# Substitutions in a minibinder against catalase

The target is catalase, or possibly one domain of it.

Target sequence: MHPWKHFCTITRHRHQVIRHCRKAGILWQGLRHDLSKYTPTEFIPGARYYIGTRSPNEGERQDKGYSLAWMHHKGRNRHHFEYWTDYVPPTRRMQPVPMPARYVAEMFCDRVAASKIYLGEQYSNDAPLAYFLRGKPGRMIHPDTSDQLERLLTILAQEGEDAAFSAVRQMVKKAKQGKEPGRHE

Starting binder: GEEERLQAFLGFVRSQIESLVSQFKNGKITKDQVAERASLVFMMAYMLVPSIKLDEDTDELLDYLQEIVG

Predicted complex (target, then binder):
């Protein structure tokens, strides 16, 4: 069990996400990002299955057949596309639904932060896109959400961070204006 | 009651964020330090009050913080 190493890892990850969220114009979402990881339900398994080179949730799955920490986490953290699923009444199938733009933005910030932390010196701006594409087949994600995230990751890969975070700001701003654009100004 | 304790706690959180705003505007801390220190405030808040919900006043303060740190 490695509670201090796990604490430092999740806190370092949160701080990187917060830096990205500030650049993306969603600072308060960054400040709230992944706070459930400090609850006993998620922290204790995280410390117990801590290895440093992969998610502790994977260790929990190998030991118990599934990860209760992950189930708790995705239900409380709307920046995971797995939260945005529902059973449609006529089909009895779980189906993905679109993520709001502000959560697509946070998911982008989170994925880039995770890539930087896991790759360290090997990180390049095309790495988040490459990772996204490897997992794309069979992913239960709404096509609009997938396209939005892929577009942002592609901008990062081709044009760099400043262009990518500017695109994220514009996406969030447009969504706010579409919802309530100041009484039709 | 629990609601009164939550409101007092949100008042404390708001006070801490206001202090960070003042320190940043006075040039005493950087943008990254604001983010990191605010992160610690919210981490401690969630560990003590896991059901934390921001009120409208706190949301407005955080929007202001976002504006000034860019």
């Amino acid at each position: 069990m490695h509670p201090w190493k796990h604490f430092c890892t999740i806190t370092r990850h949160r701080h990187q996400v917060i830096r990205h969220c500030r650049k993306a114009g969603i600072l308060w979402q960054g400040l709230r990002h992944d706070l459930s990881k400090y609850t006993p339900t998620e922290f204790i398994p995280g410390a117990r299955y801590y290895i440093g080179t992969r998610s502790p949730n994977e260790g929990e799955r190998q030991d118990k057949g599934y990860s209760l920490a992950w189930m708790h986490h995705k239900g409380r953290n709307r920046h995971h596309f797995e939260y945005w699923t529902d059973y449609v009444p006529p089909t009895r199938r779980m189906q993905p639904v679109p993520m709001p733009a502000r959560y697509v933005a946070e998911m982008f910030c989170d994925r880039v932060a995770a890539s930087k932390i896991y790759l360290g010196e090997q990180y390049s701006n095309d790495a988040p896109l490459a990772y996204f594409l490897r997992g794309k087949p069979g992913r239960m994600i709404h096509p609009d959400t997938s396209d939005q995230l892929e577009r942002l990751l592609t901008i990062l890969a081709q044009e760099g961070e400043d262009a990518a975070f500017s695109a994220v700001r514009q996406m969030v701003k447009k969504a706010k204006q579409g919802k309530e654009p100041g009484r039709h100004e | 009651g629990e609601e009164e304790r939550l409101q007092a706690f949100l008042g404390f959180v708001r006070s801490q964020i206001e202090s960070l705003v003042s320190q940043f505007k006075n040039g005493k801390i950087t943008k990254d330090q604001v983010a990191e220190r605010a992160s610690l405030v919210f981490m401690m808040a969630y560990m003590l009050v896991p059901s934390i919900k921001l009120d409208e006043d706190t949301d407005e303060l955080l929007d202001y913080l976002q504006e000034i740190v860019g």

All structures and binding effects here come from computation rather than measurement.

## Design 1: P50D/L65M/G70D

In the starting binder, our current lead, loop residue P50 has no steady target contact, L65 in helix 3 rests against target L27, and the backbone of terminal G70 hydrogen-bonds to target R169. The predicted effect of P50D/L65M/G70D is unfavorable, and it is set aside. The variant cannot be placed reliably, and no single substitution can be blamed.

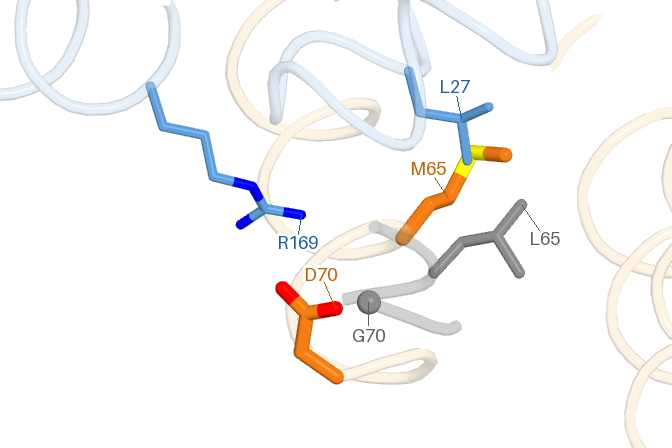
G70D and L65M overlaid on the lead's pose near target L27 and R169, with old side chains gray, new ones orange and target residues blue. These views use one predicted model apiece and draw its polar contacts as dashes; the text counts only contacts that most of the models share.

## Design 2: L65M

Taken alone, L65M changes the helix 3 leucine that touches target L27. The variant is predicted to bind about as well as the current lead, which stays. Methionine keeps the contact, suggesting that a similarly sized hydrophobic side chain serves equally well.

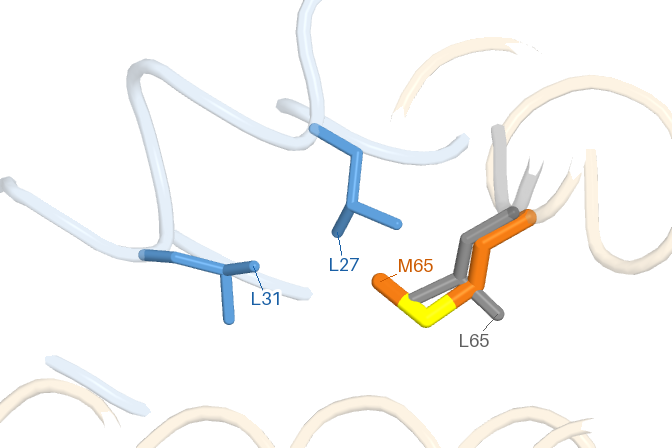
L65M with target L27 and L31.

## Design 3: D32S

Binder D32, in helix 2, only grazes target R19 and R22. Here D32S lowers predicted binding and is dropped. No dependable pose emerges. Even without close contact, a negative charge may help beside these arginines.

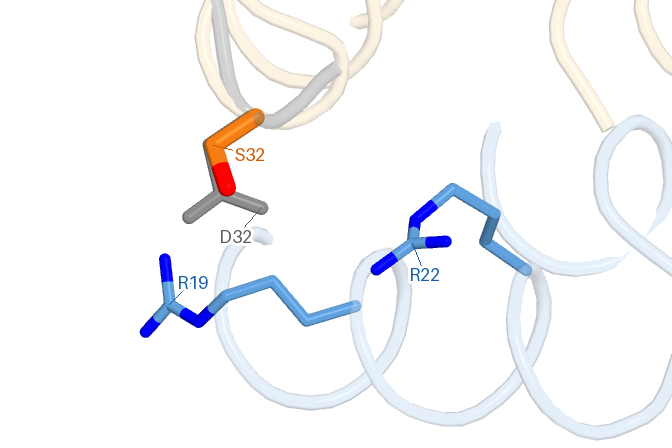
D32S overlaid on the lead's pose, with target R19 and R22.

## Design 4: Q66E

Q66, in binder helix 3, hydrogen-bonds to the backbone of target R22, I26 and L27 and lies against G25 and L27. The Q66E variant is expected to engage the target less strongly than the current lead, so glutamine stays. Its placement is uncertain. Glutamate cannot donate hydrogen bonds as glutamine does, which may matter near backbone carbonyls.

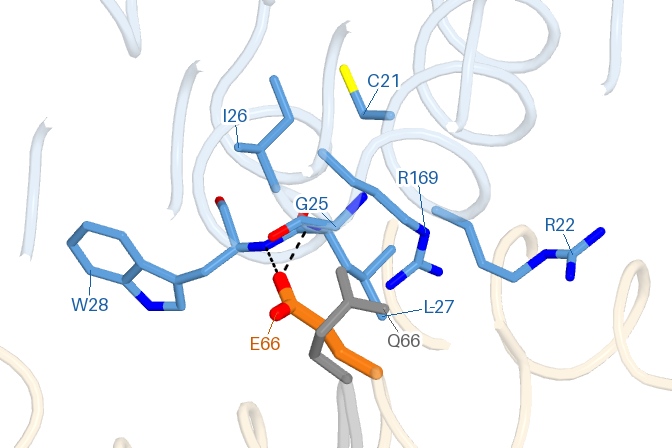
Q66E with target R22, G25, I26, L27 and their neighbors.

## Design 5: E36F/M47V/L65F

In binder helix 2, E36 touches target H15 and forms a salt bridge with R19, while M47 meets target Y38. Binder L65 contacts target L27. The E36F/M47V/L65F change seems to hurt predicted binding and is discarded. No convincing arrangement is found. Lost charge, a shorter side chain at 47 or added bulk could each contribute.

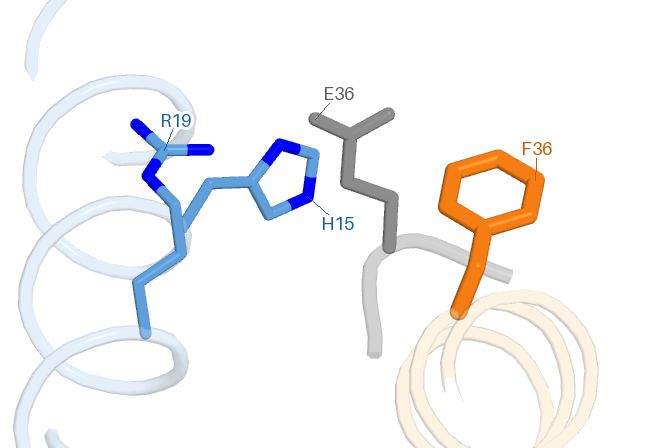
E36F with target H15 and R19.

## Design 6: M43E

M43, in binder helix 2, lies against target F7 and Y38. If the binder takes on M43E, its predicted engagement is greatly enhanced, and this becomes the current lead.

E43 retains the contact with target Y38, forms a salt bridge with R14 and hydrogen-bonds to H15. The pose also shifts. Binder K31, V34 and A35 gain contact with target W28 while L62 loses it, and binder K31 and E36 part from target R22 and R19, respectively. The new polar contacts may help settle this arrangement, so the gain need not be purely local.

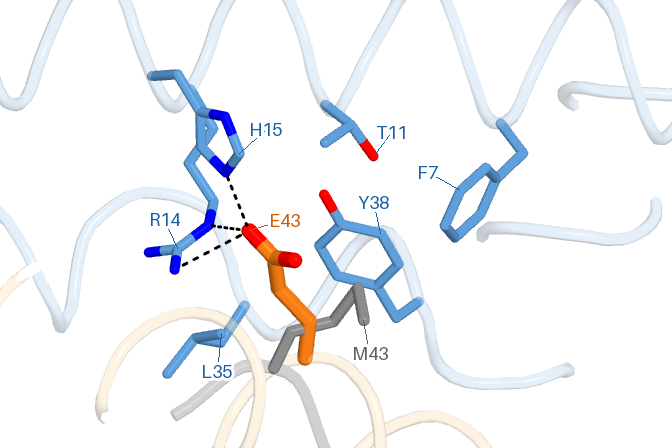
M43E with target F7, R14, H15 and Y38.

## Design 7: D55Y

D55, in binder helix 3, forms a salt bridge with target R32. For D55Y the computed verdict is favorable, and it joins M43E in the current lead. Tyrosine reaches target S36 and R76, and binder L62 regains target W28. The ring's broader contact surface apparently outweighs the lost charge pair.

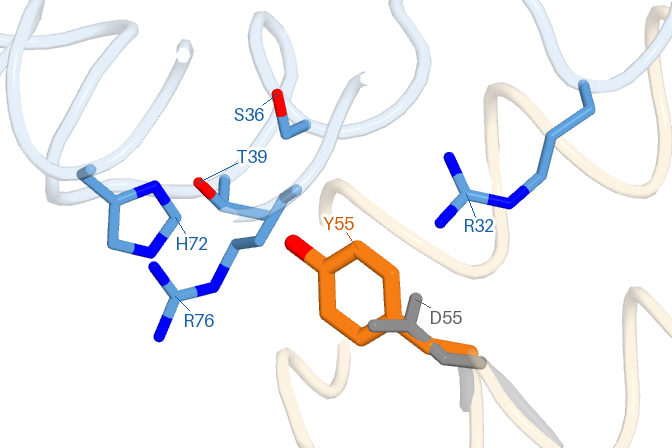
D55Y with target R32, S36 and R76.

## Design 8: A38E

A38, in binder helix 2, just brushes target L31. The A38E variant is predicted to be a far worse binder than the current lead and is dropped. It has no trustworthy pose. A larger, charged side chain probably fits poorly beside the hydrophobic leucine.

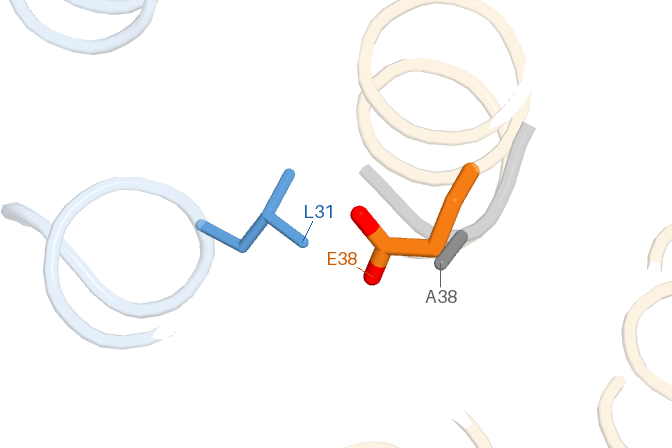
A38E with target L31.

## Design 9: M44F/P50D/I68E

Binder M44 in helix 2 and I68 in helix 3 make no lasting target contact, while loop residue P50 now touches target T39 and P40. Here M44F/P50D/I68E raises predicted binding, and all three enter the current lead.

D50 stays against target T39 and hydrogen-bonds to T41 and H72, whereas F44 and E68 remain without steady contacts. Those hydrogen bonds are a plausible explanation, but no substitution is isolated. P50D also appeared in the unfavorable design 1, with different companions and before the pose shifted.

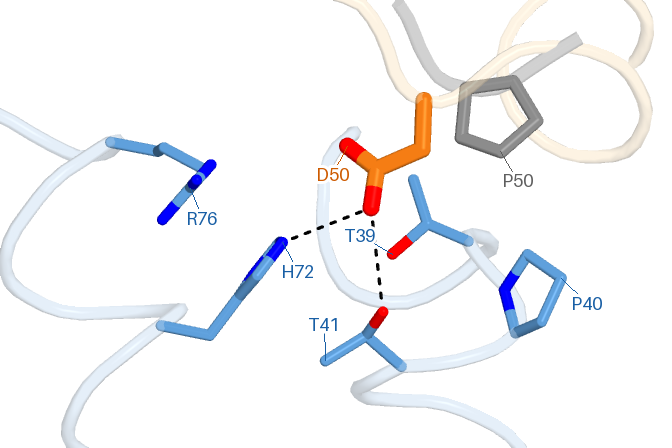
P50D with target T39, P40, T41 and H72.

## Design 10: Y55E/T58H/D59S

In binder helix 3, Y55 contacts target R32, S36 and R76, T58 skims R32 and L35, and D59 forms a salt bridge with R32. The Y55E/T58H/D59S variant is modelled as engaging far less strongly than the current lead, which stands.

H58 settles against target R32 and L35, and binder L40 reaches target H15, but E55 and S59 hold no steady contacts. Binder A35 and L62 also leave target W28, and D50 loses its bond to target H72. These combined losses likely outweigh the gains.

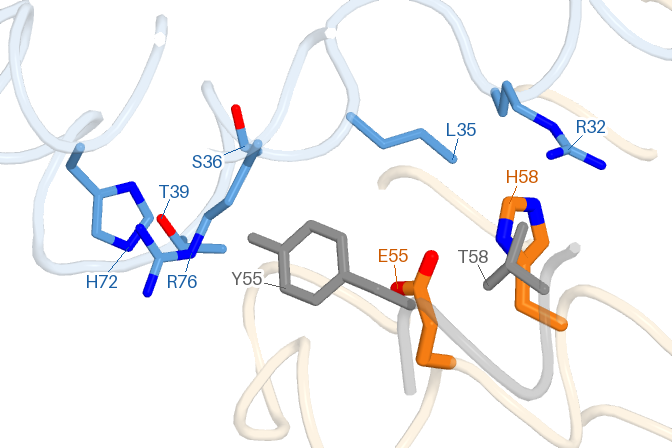
Y55E and T58H with target R32, L35, S36 and R76.

## Design 11: Y46L/Y55L/L62V

Y46, in binder helix 2, rests on target L35 and T39. In helix 3, Y55 covers target R32, S36 and R76, and L62 meets W28, L31 and R32. The Y46L/Y55L/L62V change seems to hurt predicted binding badly and is not kept. Its pose is unresolved. Every substitution shrinks a side chain, so together they may leave the interface underfilled.

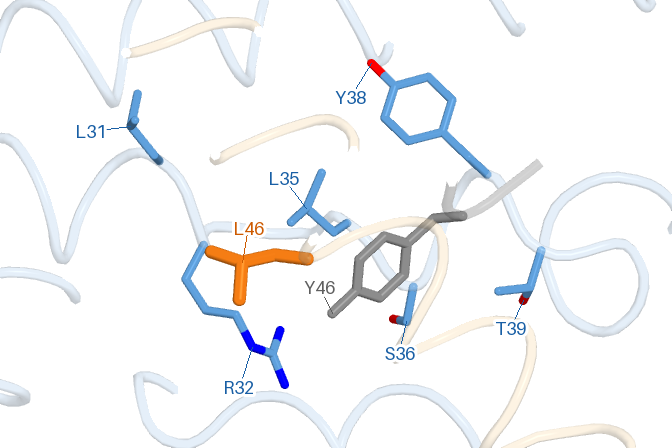
Y46L overlaid on the lead's pose, with target L35, T39 and nearby residues.

## Design 12: E43M

E43M restores the original helix 2 residue where glutamate engages target R14, H15 and Y38. With this substitution, predicted engagement is roughly preserved, and the current lead keeps E43. Methionine returns to target F7 and Y38. The contacts do not explain why the large advantage in design 6 disappears, though the substitutions adopted since may make the salt bridge dispensable.

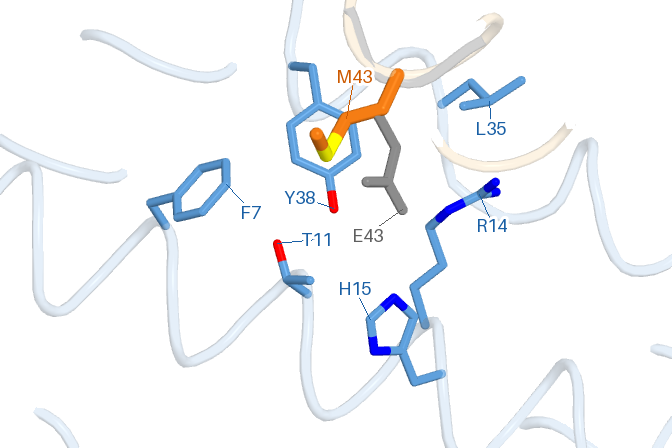
E43M with target F7, R14, H15 and Y38.

## Design 13: Y46F

Y46F removes the hydroxyl from the helix 2 ring that touches target L35 and T39. The computed effect is about neutral, and the current lead retains tyrosine. Phenylalanine makes the same contacts, suggesting that the hydroxyl adds little.

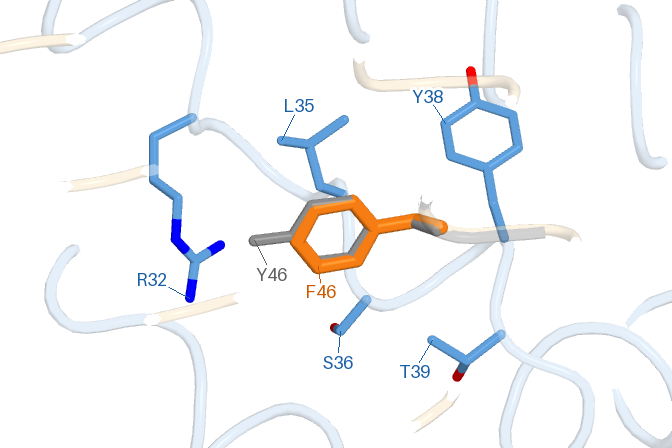
Y46F with target L35, T39 and surrounding residues.

## Design 14: K31W/Y46L/L65M

In binder helix 2, K31 lies along target L27 and W28, and Y46 contacts L35 and T39. Binder L65 now touches target W28. The K31W/Y46L/L65M variant is expected to be a much worse binder than the current lead and is set aside.

No reliable complex is obtained. L65M was tolerated before the pose shifted, which tentatively points toward bulk at 31 or the missing ring at 46. Design 11 shares Y46L, but neither design isolates it.

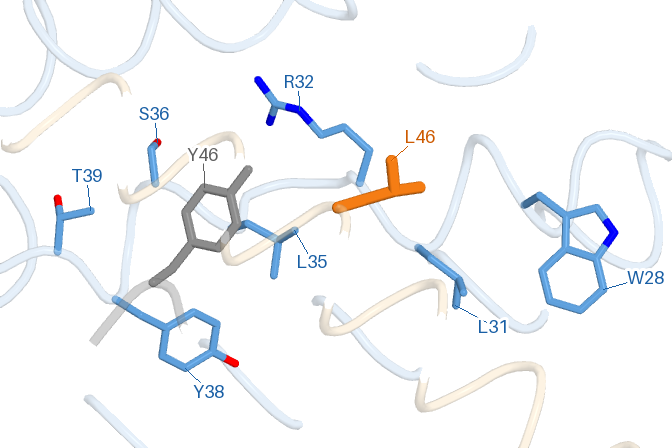
Y46L overlaid on the lead's pose, with target W28, L35, T39 and their neighbors.

## Design 15: E43D/Y55H/D59I

Binder E43 engages target R14, H15 and Y38, Y55 spans target R32, S36 and R76, and D59 pairs with target R32. Here E43D/Y55H/D59I sharply lowers predicted binding, leaving the current lead in place.

D43 keeps target R14 and Y38 but loses H15. H55 reaches only target R76, and I59 scarcely meets R32, although binder Y46 gains target S36. Since position 43 tolerates methionine, the helix 3 losses seem the likelier cause, as in design 10.

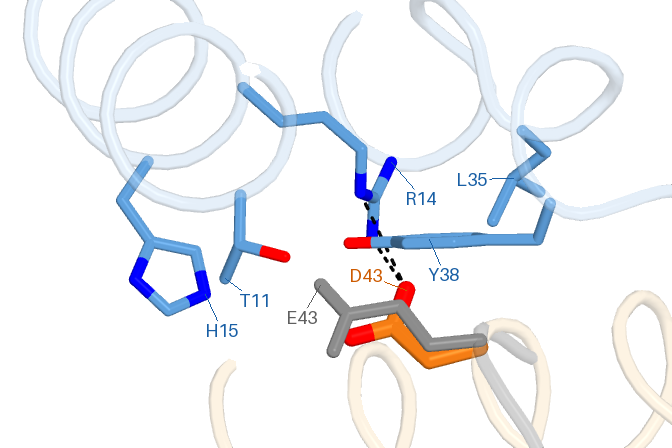
E43D with target R14, H15 and Y38.

## Design 16: L65W

L65, in binder helix 3, sits against target W28. The L65W variant is predicted to engage far less strongly than the current lead and is dropped.

W65 still touches target W28 and adds a backbone hydrogen bond to it. Binder V21 and Q66 also make new contacts with that tryptophan, and binder S39 bonds to target H15, yet binder K31 and A35 lose W28. The bulky ring may disturb the fit around W28, showing that new contacts need not improve a design.

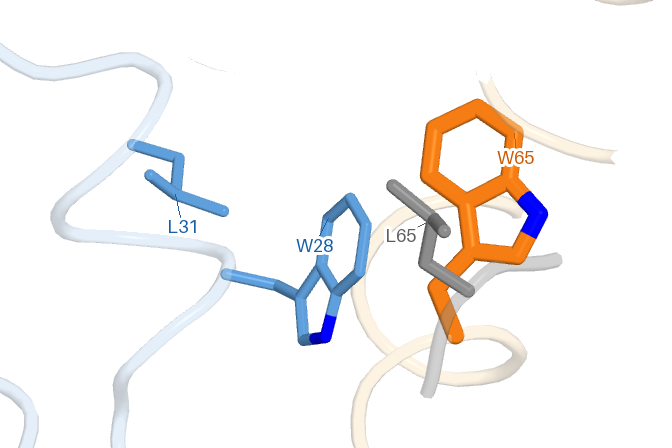
L65W with target W28 and L31.

## What the predictions favor for catalase

The best design is design 9, carrying M43E/M44F/P50D/D55Y/I68E. It has a confidently modelled interface and is predicted to bind far better than the start.

Final binder: GEEERLQAFLGFVRSQIESLVSQFKNGKITKDQVAERASLVFEFAYMLVDSIKLYEDTDELLDYLQEEVG

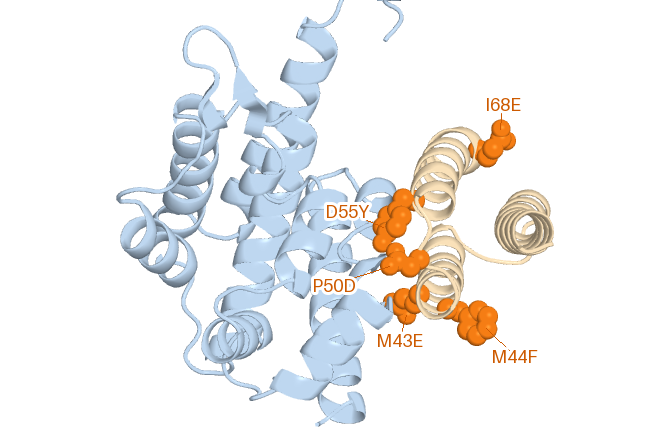
The final complex, with target pale blue, binder pale orange and side chains that differ from the start as orange spheres.

The predictions favor a close fit around target W28, supplied by binder K31, V34, A35, L62, L65, Q66 and V69. Binder F42 and an aromatic ring at 46, either tyrosine or phenylalanine, cover target L35. Binder M47 meets target F7 and Y38, and tyrosine at 55 spans target R32, S36 and R76.

Acidic side chains suit particular spots: binder D32 pairs with target R22, D59 with R32 and E43 with R14, while D50 hydrogen-bonds to target T41 and H72. Position 43 also accepts methionine in the final background.

The predictions disfavor glutamate at 38, tryptophan at 65 and, in the starting pose, serine at 32 or glutamate at 66. Shrinking 46, 55 and 62 together, or replacing both Y55 and D59, is also best avoided, although that evidence comes only from combined substitutions.